A tyrosine on one of the strands of Spore-associated protein A, from Actinoplanes, stood out in the site: the starting design, an 89-residue minibinder, met it with three different residues. All structures and binding effects described here came from a model, and experiments might tell a different story.

Target sequence (possibly one domain of the protein): MLKTRIGAAAVALAAGVTTIATGSAPAIAADVNPYSASAICGSGYSVIDKQVSEGEYYMYLLYNSSNGKNCAVTLKQANLGTKTLTDVYLIGQKNAGAAEDYGKFEYYAGPVYLYAPNECIQWGGFATVGGSTYYYNSPWEHCG

Starting binder: NDDDEGLTDVEIVTALFVRVRILIALYQAKGAKLDPELLKAFQEQGRKMEPKGSAEAILAMIEDMREKAGLPEEEFEEIKRKAEAVLAR

Predicted structure:
Amino acid sequence: MLKTRIGAAAVALAAGVTTIATGSAPAIAADVNPYSASAICGSGYSVIDKQVSEGEYYMYLLYNSSNGKNCAVTLKQANLGTKTLTDVYLIGQKNAGAAEDYGKFEYYAGPVYLYAPNECIQWGGFATVGGSTYYYNSPWEHCG
Amino acid sequence: NDDDEGLTDVEIVTALFVRVRILIALYQAKGAKLDPELLKAFQEQGRKMEPKGSAEAILAMIEDMREKAGLPEEEFEEIKRKAEAVLAR
């Protein structure tokens, strides 16, 4: 179709402009969150747990063995680019404290960090889709 | 973040629920012995997020934390004001 003035009948002409059409376009699956939890948490963090609610969120727990910190992120899976209420938190069971990031966000909540050596943590958060709240709250876990 | 952006009652109680859950965890870690029946009711409302039931569970929990854990008056009043606004609708 494209560019009728170019001889609309055959799209092959797009050869010169093909660079645009390409597959990289990610059509990319347009509803895919373009952020990664490891990039958000930063160098040295690797995913150690995740919770998925299809169409609503992917939540990740990460750990950095060099500094001993946990990191958590909620990636939205709907309404990307539109501000919706999103939350992520980490809580220590003993004395590590808590961290939370809550607000109307376009893509994700977080990162939040917690240094909690030798104690269990709880993590989770929520995302909103269509006026409904979809949440996760872990058991006390990762106690080491 | 209370009502200035037209938040629905569900959005308000969800935010309050997470905030109160964090406070519960911090106080229990410091040794507070909060009422187990209130904790159970609070957890059950967290699965539903029904606005009025959640607001009632939140109010009961912050009262217990004020009595047994020393929840500061300013924080108590802020959470109470928001939960009561949901109940009044």
């Amino acid at each position: 179709m494209l560019k009728t003035r170019i001889g609309a009948a055959a799209v092959a002409l797009a050869a010169g402009v093909t660079t645009i059409a390409t597959g990289s376009a990610p059509a990319i699956a347009a509803d895919v969150n373009p952020y990664s939890a490891s990039a958000i948490c930063g160098s040295g963090y690797s995913v150690i747990d995740k919770q998925v609610s299809e169409g609503e969120y992917y939540m990740y727990l990460l750990y950095n063995s060099s500094n001993g910190k946990n990191c958590a992120v909620t990636l939205k899976q709907a309404n990307l680019g539109t501000k919706t209420l999103t939350d992520v938190y980490l809580i220590g069971q003993k004395n590590a404290g808590a961290a939370e990031d809550y607000g109307k966000f376009e893509y994700y909540a977080g990162p939040v960090y917690l240094y909690a050596p030798n104690e269990c943590i709880q993590w989770g958060g929520f995302a909103t889709v269509g006026g409904s709240t979809y949440y996760y709250n872990s058991p006390w876990e990762h106690c080491g | 973040n209370d009502d200035d952006e037209g938040l629905t009652d569900v959005e308000i109680v969800t935010a309050l629920f997470v905030r109160v859950r964090i406070l519960i965890a911090l106080y229990q870690a410091k040794g507070a012995k909060l009422d187990p029946e209130l904790l159970k009711a609070f957890q059950e409302q967290g699965r539903k997020m029904e606005p009025k039931g959640s607001a009632e569970a939140i109010l009961a929990m912050i009262e217990d934390m004020r009595e047994k854990a020393g929840l500061p008056e300013e924080e108590f009043e802020e959470i109470k004001r928001k939960a009561e606004a949901v109940l009044a609708r």

That tyrosine, target Y135, received backbone hydrogen bonds from G46 and R47 in the binder's second helix and lay against M49 in the following loop. The binder's first helix ran across the target's strands, from L85 past F126 and Y89 to I91. Each candidate carried one or more binder replacements and was compared with the parent sequence, the best design up to that point.

The first candidate was R21S, in the first helix, where the arginine had hydrogen-bonded to target Q122 and N137. It was predicted to impair binding, and no reliable pose emerged. Serine may have been too short to reach those amides from the starting position.

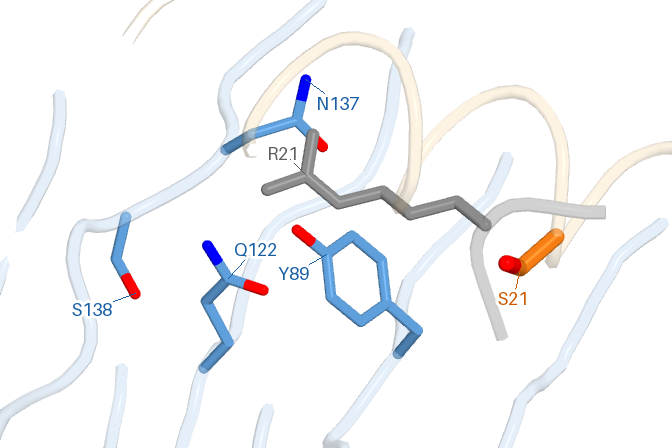
R21S near target Q122 and N137, with the old side chain gray, the new one orange and target residues blue. Here and below, any dashes link polar atoms that lie close in one sampled model; the description keeps to bonds found in a majority of the models.

T14F and I22H came together. On the first helix, T14 had rested on target F126 and T133, and I22 on I91, A98 and E100. The pair gave a predicted loss. The model could not place the binder with confidence, and the two effects could not be separated.

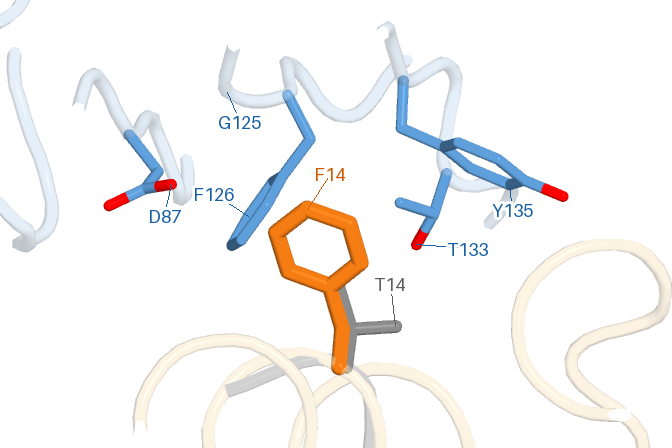
T14F laid onto the parent's pose, near target F126, T133 and Y135.

A29R lengthened a first-helix residue that had only grazed target K94. Binding was predicted to suffer, and the pose was uncertain. Placing a positive charge beside a lysine may have been unfavorable.

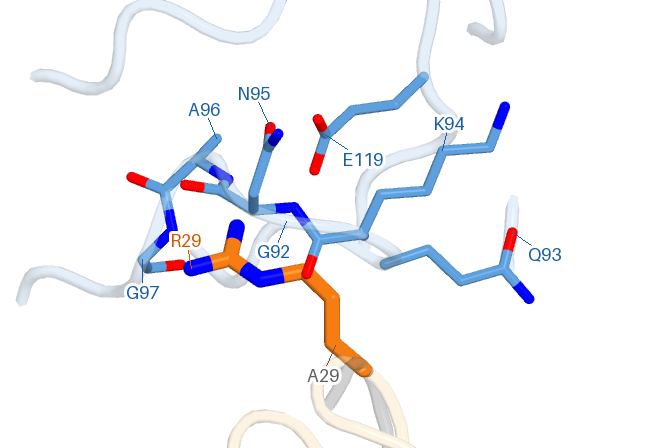
A29R laid onto the parent's pose, near target Q93, K94 and N95.

E11L replaced a glutamate that lay against target L85, early in the first helix. The result was a predicted loss with no dependable pose. Leucine against leucine looked chemically reasonable, so the starting contacts did not explain it.

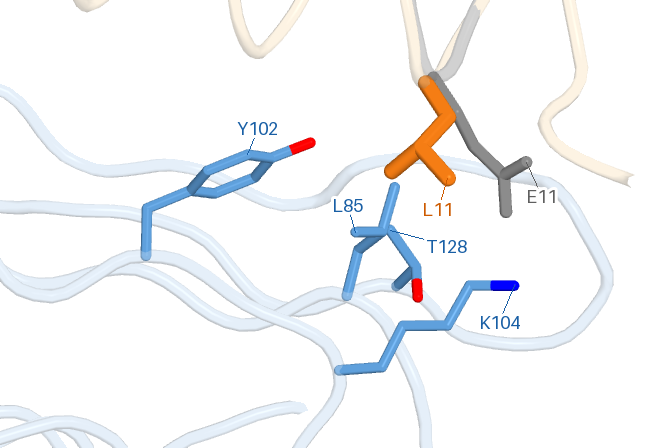
E11L laid onto the parent's pose, near target L85, Y102 and T128.

L26F put a ring in place of a first-helix leucine that sat on target G97. It was predicted to impair binding and left the placement unresolved. A rigid ring may have fitted poorly so close to the target's backbone.

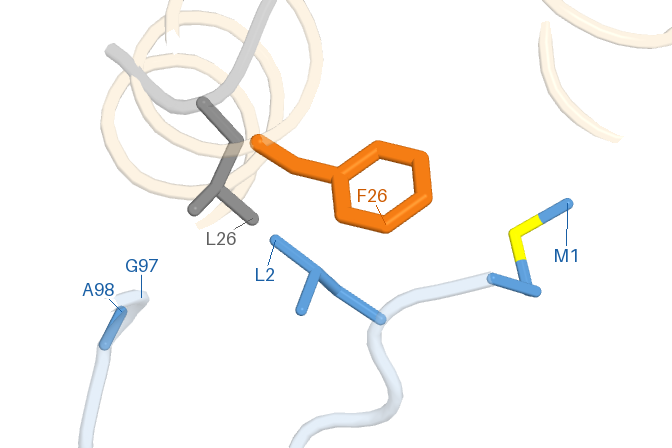
L26F near target G97 and A98.

R21S was then combined with I22H, changing both the contact with target Q122 and N137 and the one with I91, A98 and E100. The model predicted a loss and settled on no pose. R21S had already done this alone, so the histidine's share was unclear.

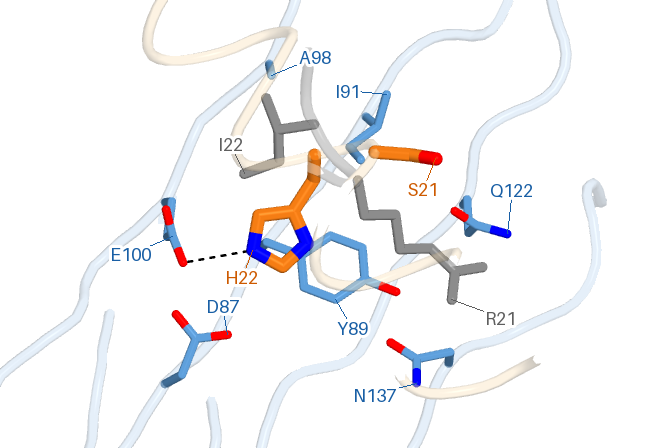
I22H and R21S near target I91, A98, E100, Q122 and N137.

E11D shortened the acid beside target L85, while R21A removed the arginine bonded to Q122 and N137. Together they gave a predicted gain and became the parent sequence. The pose shifted. D11 hydrogen-bonded to the backbone and side chain of target T133, and A21 only brushed I91 and Q122. Binder T14 picked up target Y135, F17 reached N137 and A29 reached N95, while G46 and R47 lost their bonds to Y135. A short carboxylate suits a threonine's hydrogen-bond donors, and a smaller residue 21 may have let the helix resettle, but neither replacement was tested alone.

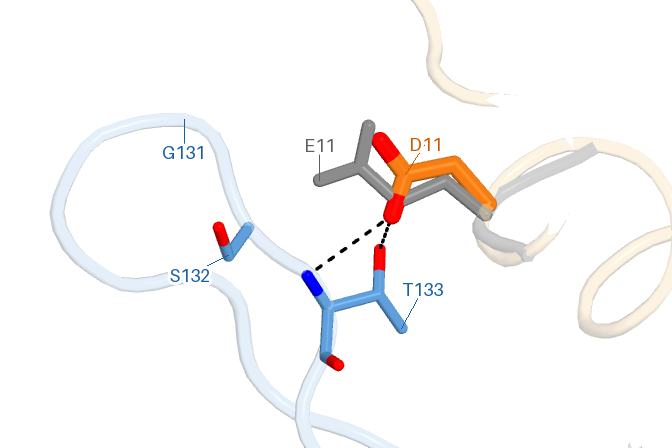
E11D near target G131, S132 and T133, with the old binder laid onto the new pose.

The next candidate carried A29N and G46H. In the parent, A29 touched target N95, and the backbone of G46 now hydrogen-bonded to N137. A large loss was predicted, without a trustworthy pose. Either larger side chain might have crowded a close approach.

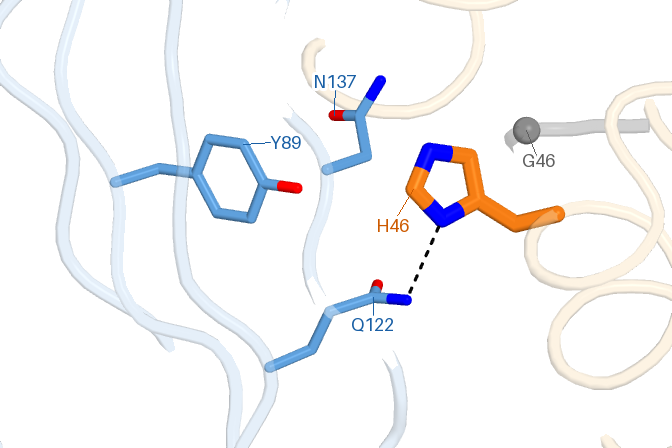
G46H near target Y89, Q122 and N137.

A15R changed a first-helix alanine that no longer had a steady contact with the target. It was predicted to improve binding greatly and was carried forward. The arginine lay against target L85 and F126, suggesting that its long chain covered nonpolar surface that alanine could not reach.

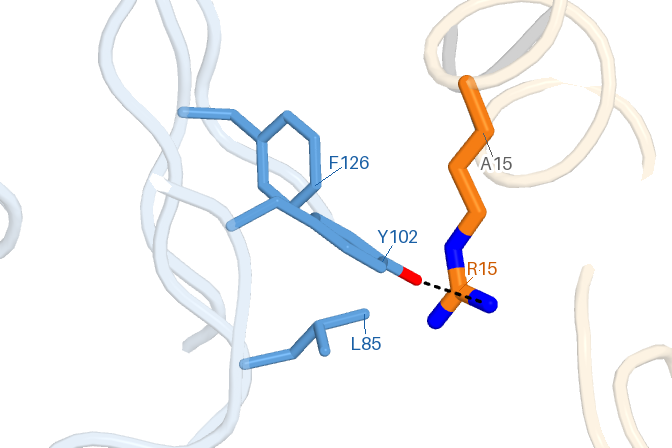
A15R near target L85, Y102 and F126.

A21G, L26V and G46F altered a faint contact with target I91, packing against A98 and the backbone bond to N137, respectively. The combination was predicted to impair binding. G21 still brushed I91, V26 only grazed G97, and F46 lay on N137. Binder R15 gained target Y135 and I22 gained I91, but D11 and T14 both let go of T133. Losing that anchor may have outweighed the additions.

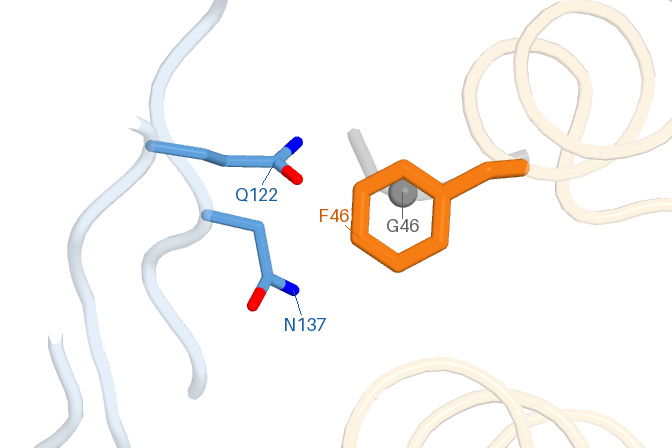
G46F near target Q122 and N137.

T14Y enlarged the threonine that touched target T133 and Y135. This brought a predicted loss. The tyrosine nevertheless packed against F126, Y135 and N137, and hydrogen-bonded to N137 and the backbone of G125 and Y136. Binder D11, however, lost both bonds to target T133. The ring seemed to fit its own surroundings at the expense of the short aspartate's hold.

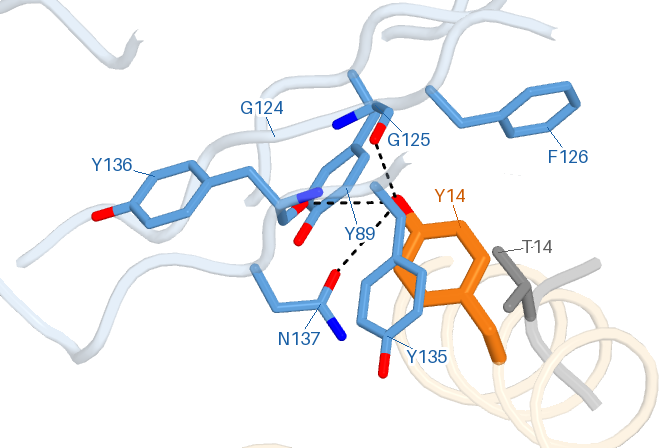
T14Y near target G125, F126, Y135, Y136 and N137.

L26N, A29S and K48L were made together. L26 had rested on target A98 and A29 on N95, while K48, in the second helix, had skimmed Y135. Predicted binding fell. N26 hydrogen-bonded to the backbone of A98, S29 stayed on N95, and L48 found no steady partner. Binder D11 and T14 again lost target T133, which the new bond apparently did not make up for.

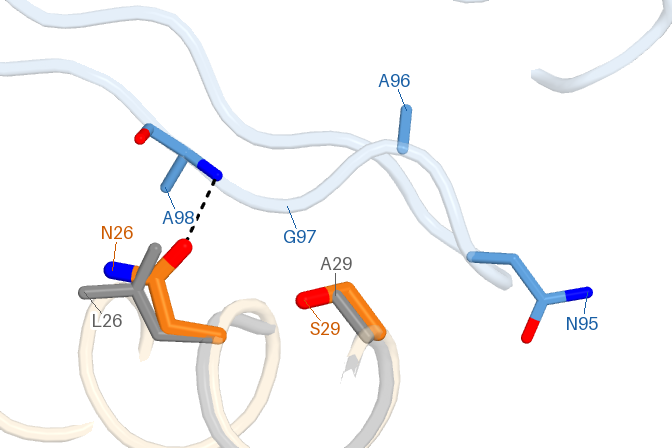
A29S and L26N near target N95, G97 and A98, with the old binder laid onto the new pose.

F17A removed a first-helix ring from target N137, and the accompanying K48R changed the lysine that skimmed Y135. The predicted loss was large. Neither new residue held a contact, the pose shifted, and binder D11 and T14 left target T133. The ring may have helped seat the helix, though its removal was not tested separately.

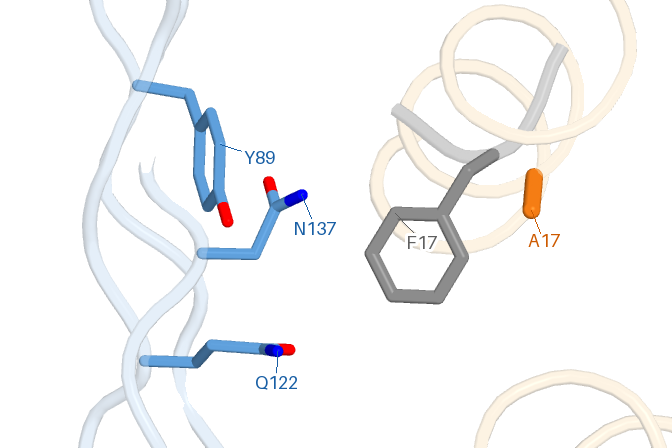
F17A near target Y89, Q122 and N137.

L26F returned alongside R47W. The leucine had lain on target A98, and the arginine had lightly touched Y135, N137, S138 and P139. The pair was predicted to impair binding severely. In a shifted pose, F26 had no steady partner and W47 only grazed Q122 and N137. Binder R15 traded target F126 for Y102 and Q43 bonded to W140, while the hold on T133 loosened. Two large rings thus added little packing of their own, and may have displaced the binder.

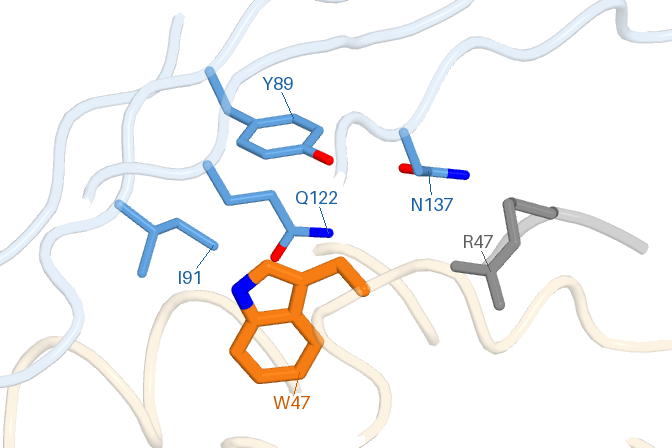
R47W near target Y89, I91, Q122 and N137, with the old binder laid onto the new pose.

V18G took away the side chain that sat on target Y89, midway along the first helix. A large predicted loss followed. The binder adopted a different pose, in which G18 merely brushed Y135. Glycine offers nothing to pack on an aromatic ring and tends to destabilize helices, and both effects probably counted.

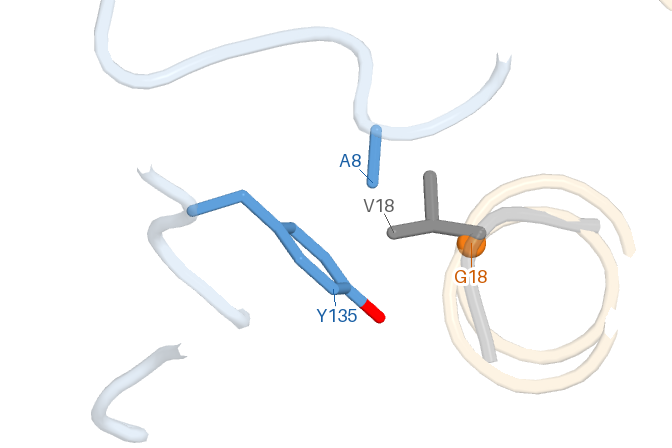
V18G near target A8 and Y135, with the old binder laid onto the new pose.

T14F was tried alone, replacing the threonine on target T133 and Y135. It was predicted to impair binding sharply. The ring packed against G125, F126, Y135 and N137, but binder D11 lost its bond to the backbone of target T133. As with tyrosine, a large residue 14 appeared to sit badly with aspartate at 11.

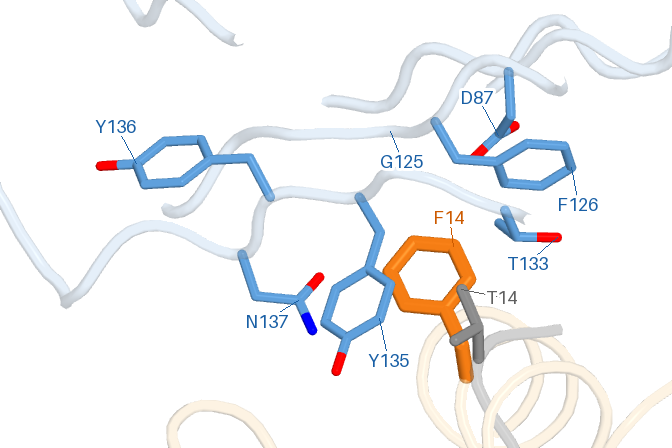
T14F near target G125, F126, T133, Y135 and N137.

I22H was also tried alone, where the isoleucine touched target A98 and E100. The model predicted a large loss and found no convincing pose. A flat, polar imidazole probably substituted poorly for a branched hydrocarbon here, consistent with both earlier candidates that contained it.

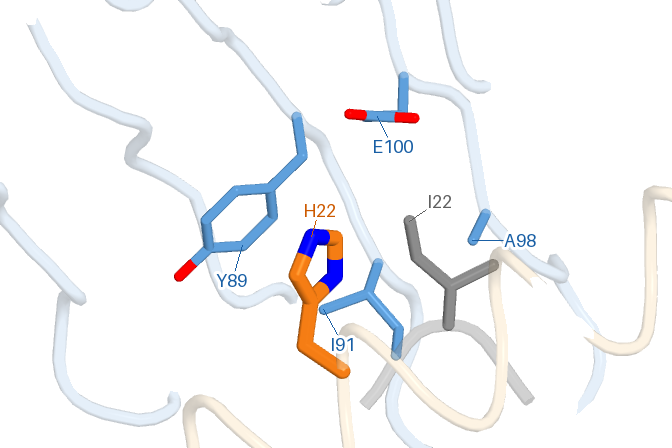
I22H near target Y89, I91, A98 and E100.

D11E, T14F and A21S formed one candidate. D11 had hydrogen-bonded to target T133, T14 had touched T133 and Y135, and A21 had brushed I91. This set was predicted to improve binding and became the parent sequence. In a shifted pose, E11 hydrogen-bonded to target T128 and T133 and lay on F126. F14 packed against Y89, G125, F126, Y135 and N137, and S21 hydrogen-bonded to Q122. Binder R15 left target F126 for Y102 and a salt bridge with E100, while I22 lost E100 and A25 lost I91. Since T14F and serine at 21 had each brought predicted losses in other backgrounds, the gain seemed to depend on the combination. Perhaps the longer glutamate could still reach the target's threonines once the ring had repositioned the helix.

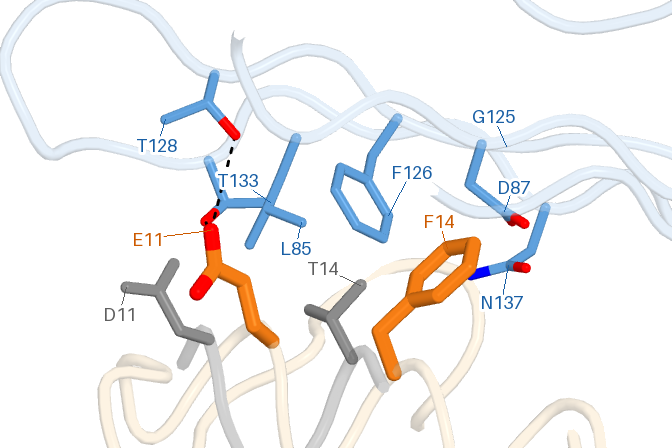
T14F and D11E near target G125, F126, T128, T133 and N137.

R15D reversed the charge of the residue that paired with target E100 and lay on Y102. The outcome was a large predicted loss. The aspartate made no steady contact; it was probably too short for the packing and repelled by target E100 and nearby D87.

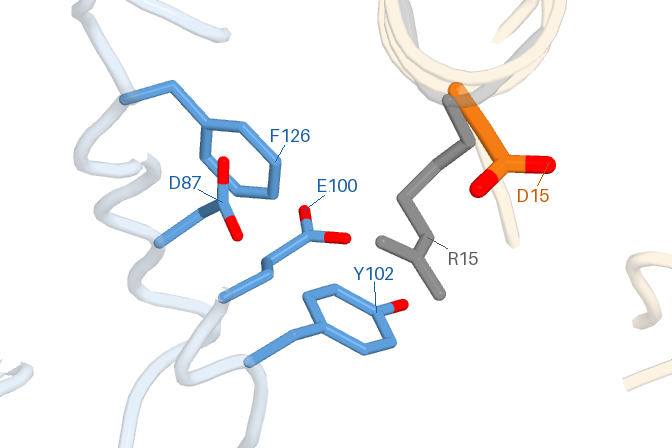
R15D near target D87, E100, Y102 and F126.

The best design overall was therefore the parent carrying D11E, T14F and A21S. With position 11 back at glutamate, it differed from the start by T14F, A15R and R21S. It showed a large predicted gain over the start and a confidently modelled interface.

Final binder: NDDDEGLTDVEIVFRLFVRVSILIALYQAKGAKLDPELLKAFQEQGRKMEPKGSAEAILAMIEDMREKAGLPEEEFEEIKRKAEAVLAR

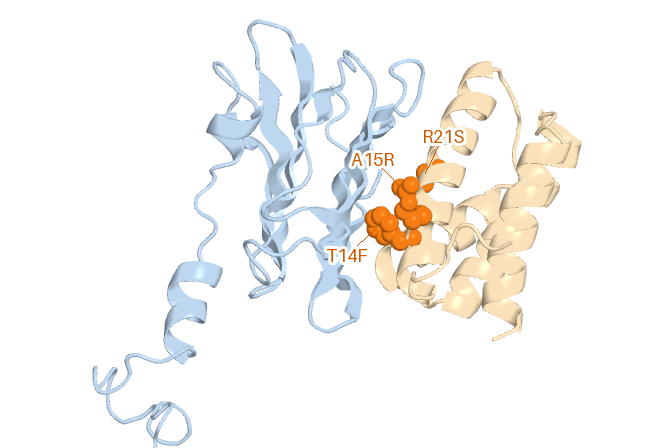
The final complex, with the target pale blue, the binder pale orange and side chains that differ from the start as orange spheres.

For this target, the predictions favored one helix lying across the strands. They favored an acid at binder position 11 bonded to target T133, and arginine at 15 on Y102 and paired with E100. Phenylalanine at 14, among target Y89, F126 and Y135, was favored only together with arginine at 15, glutamate at 11 and serine at 21, the serine facing Q122. The preferred design kept nonpolar V18 on target Y89, I22 on I91 and A98, and F17 on N137, with small residues at 25 and 29. Backbone bonds from binder positions 46 to 48 to target Y135 and N137 completed the interface.

The predictions disfavored an acid at 15, glycine at 18, histidine at 22, leucine at 11, phenylalanine at 26, arginine at 29, and a ring at 14 paired with aspartate at 11. Bulky residues at 46 and 47 also accompanied predicted losses, though only in combinations. New contacts elsewhere repeatedly failed to pay off when the hydrogen bonds to target T133 were given up.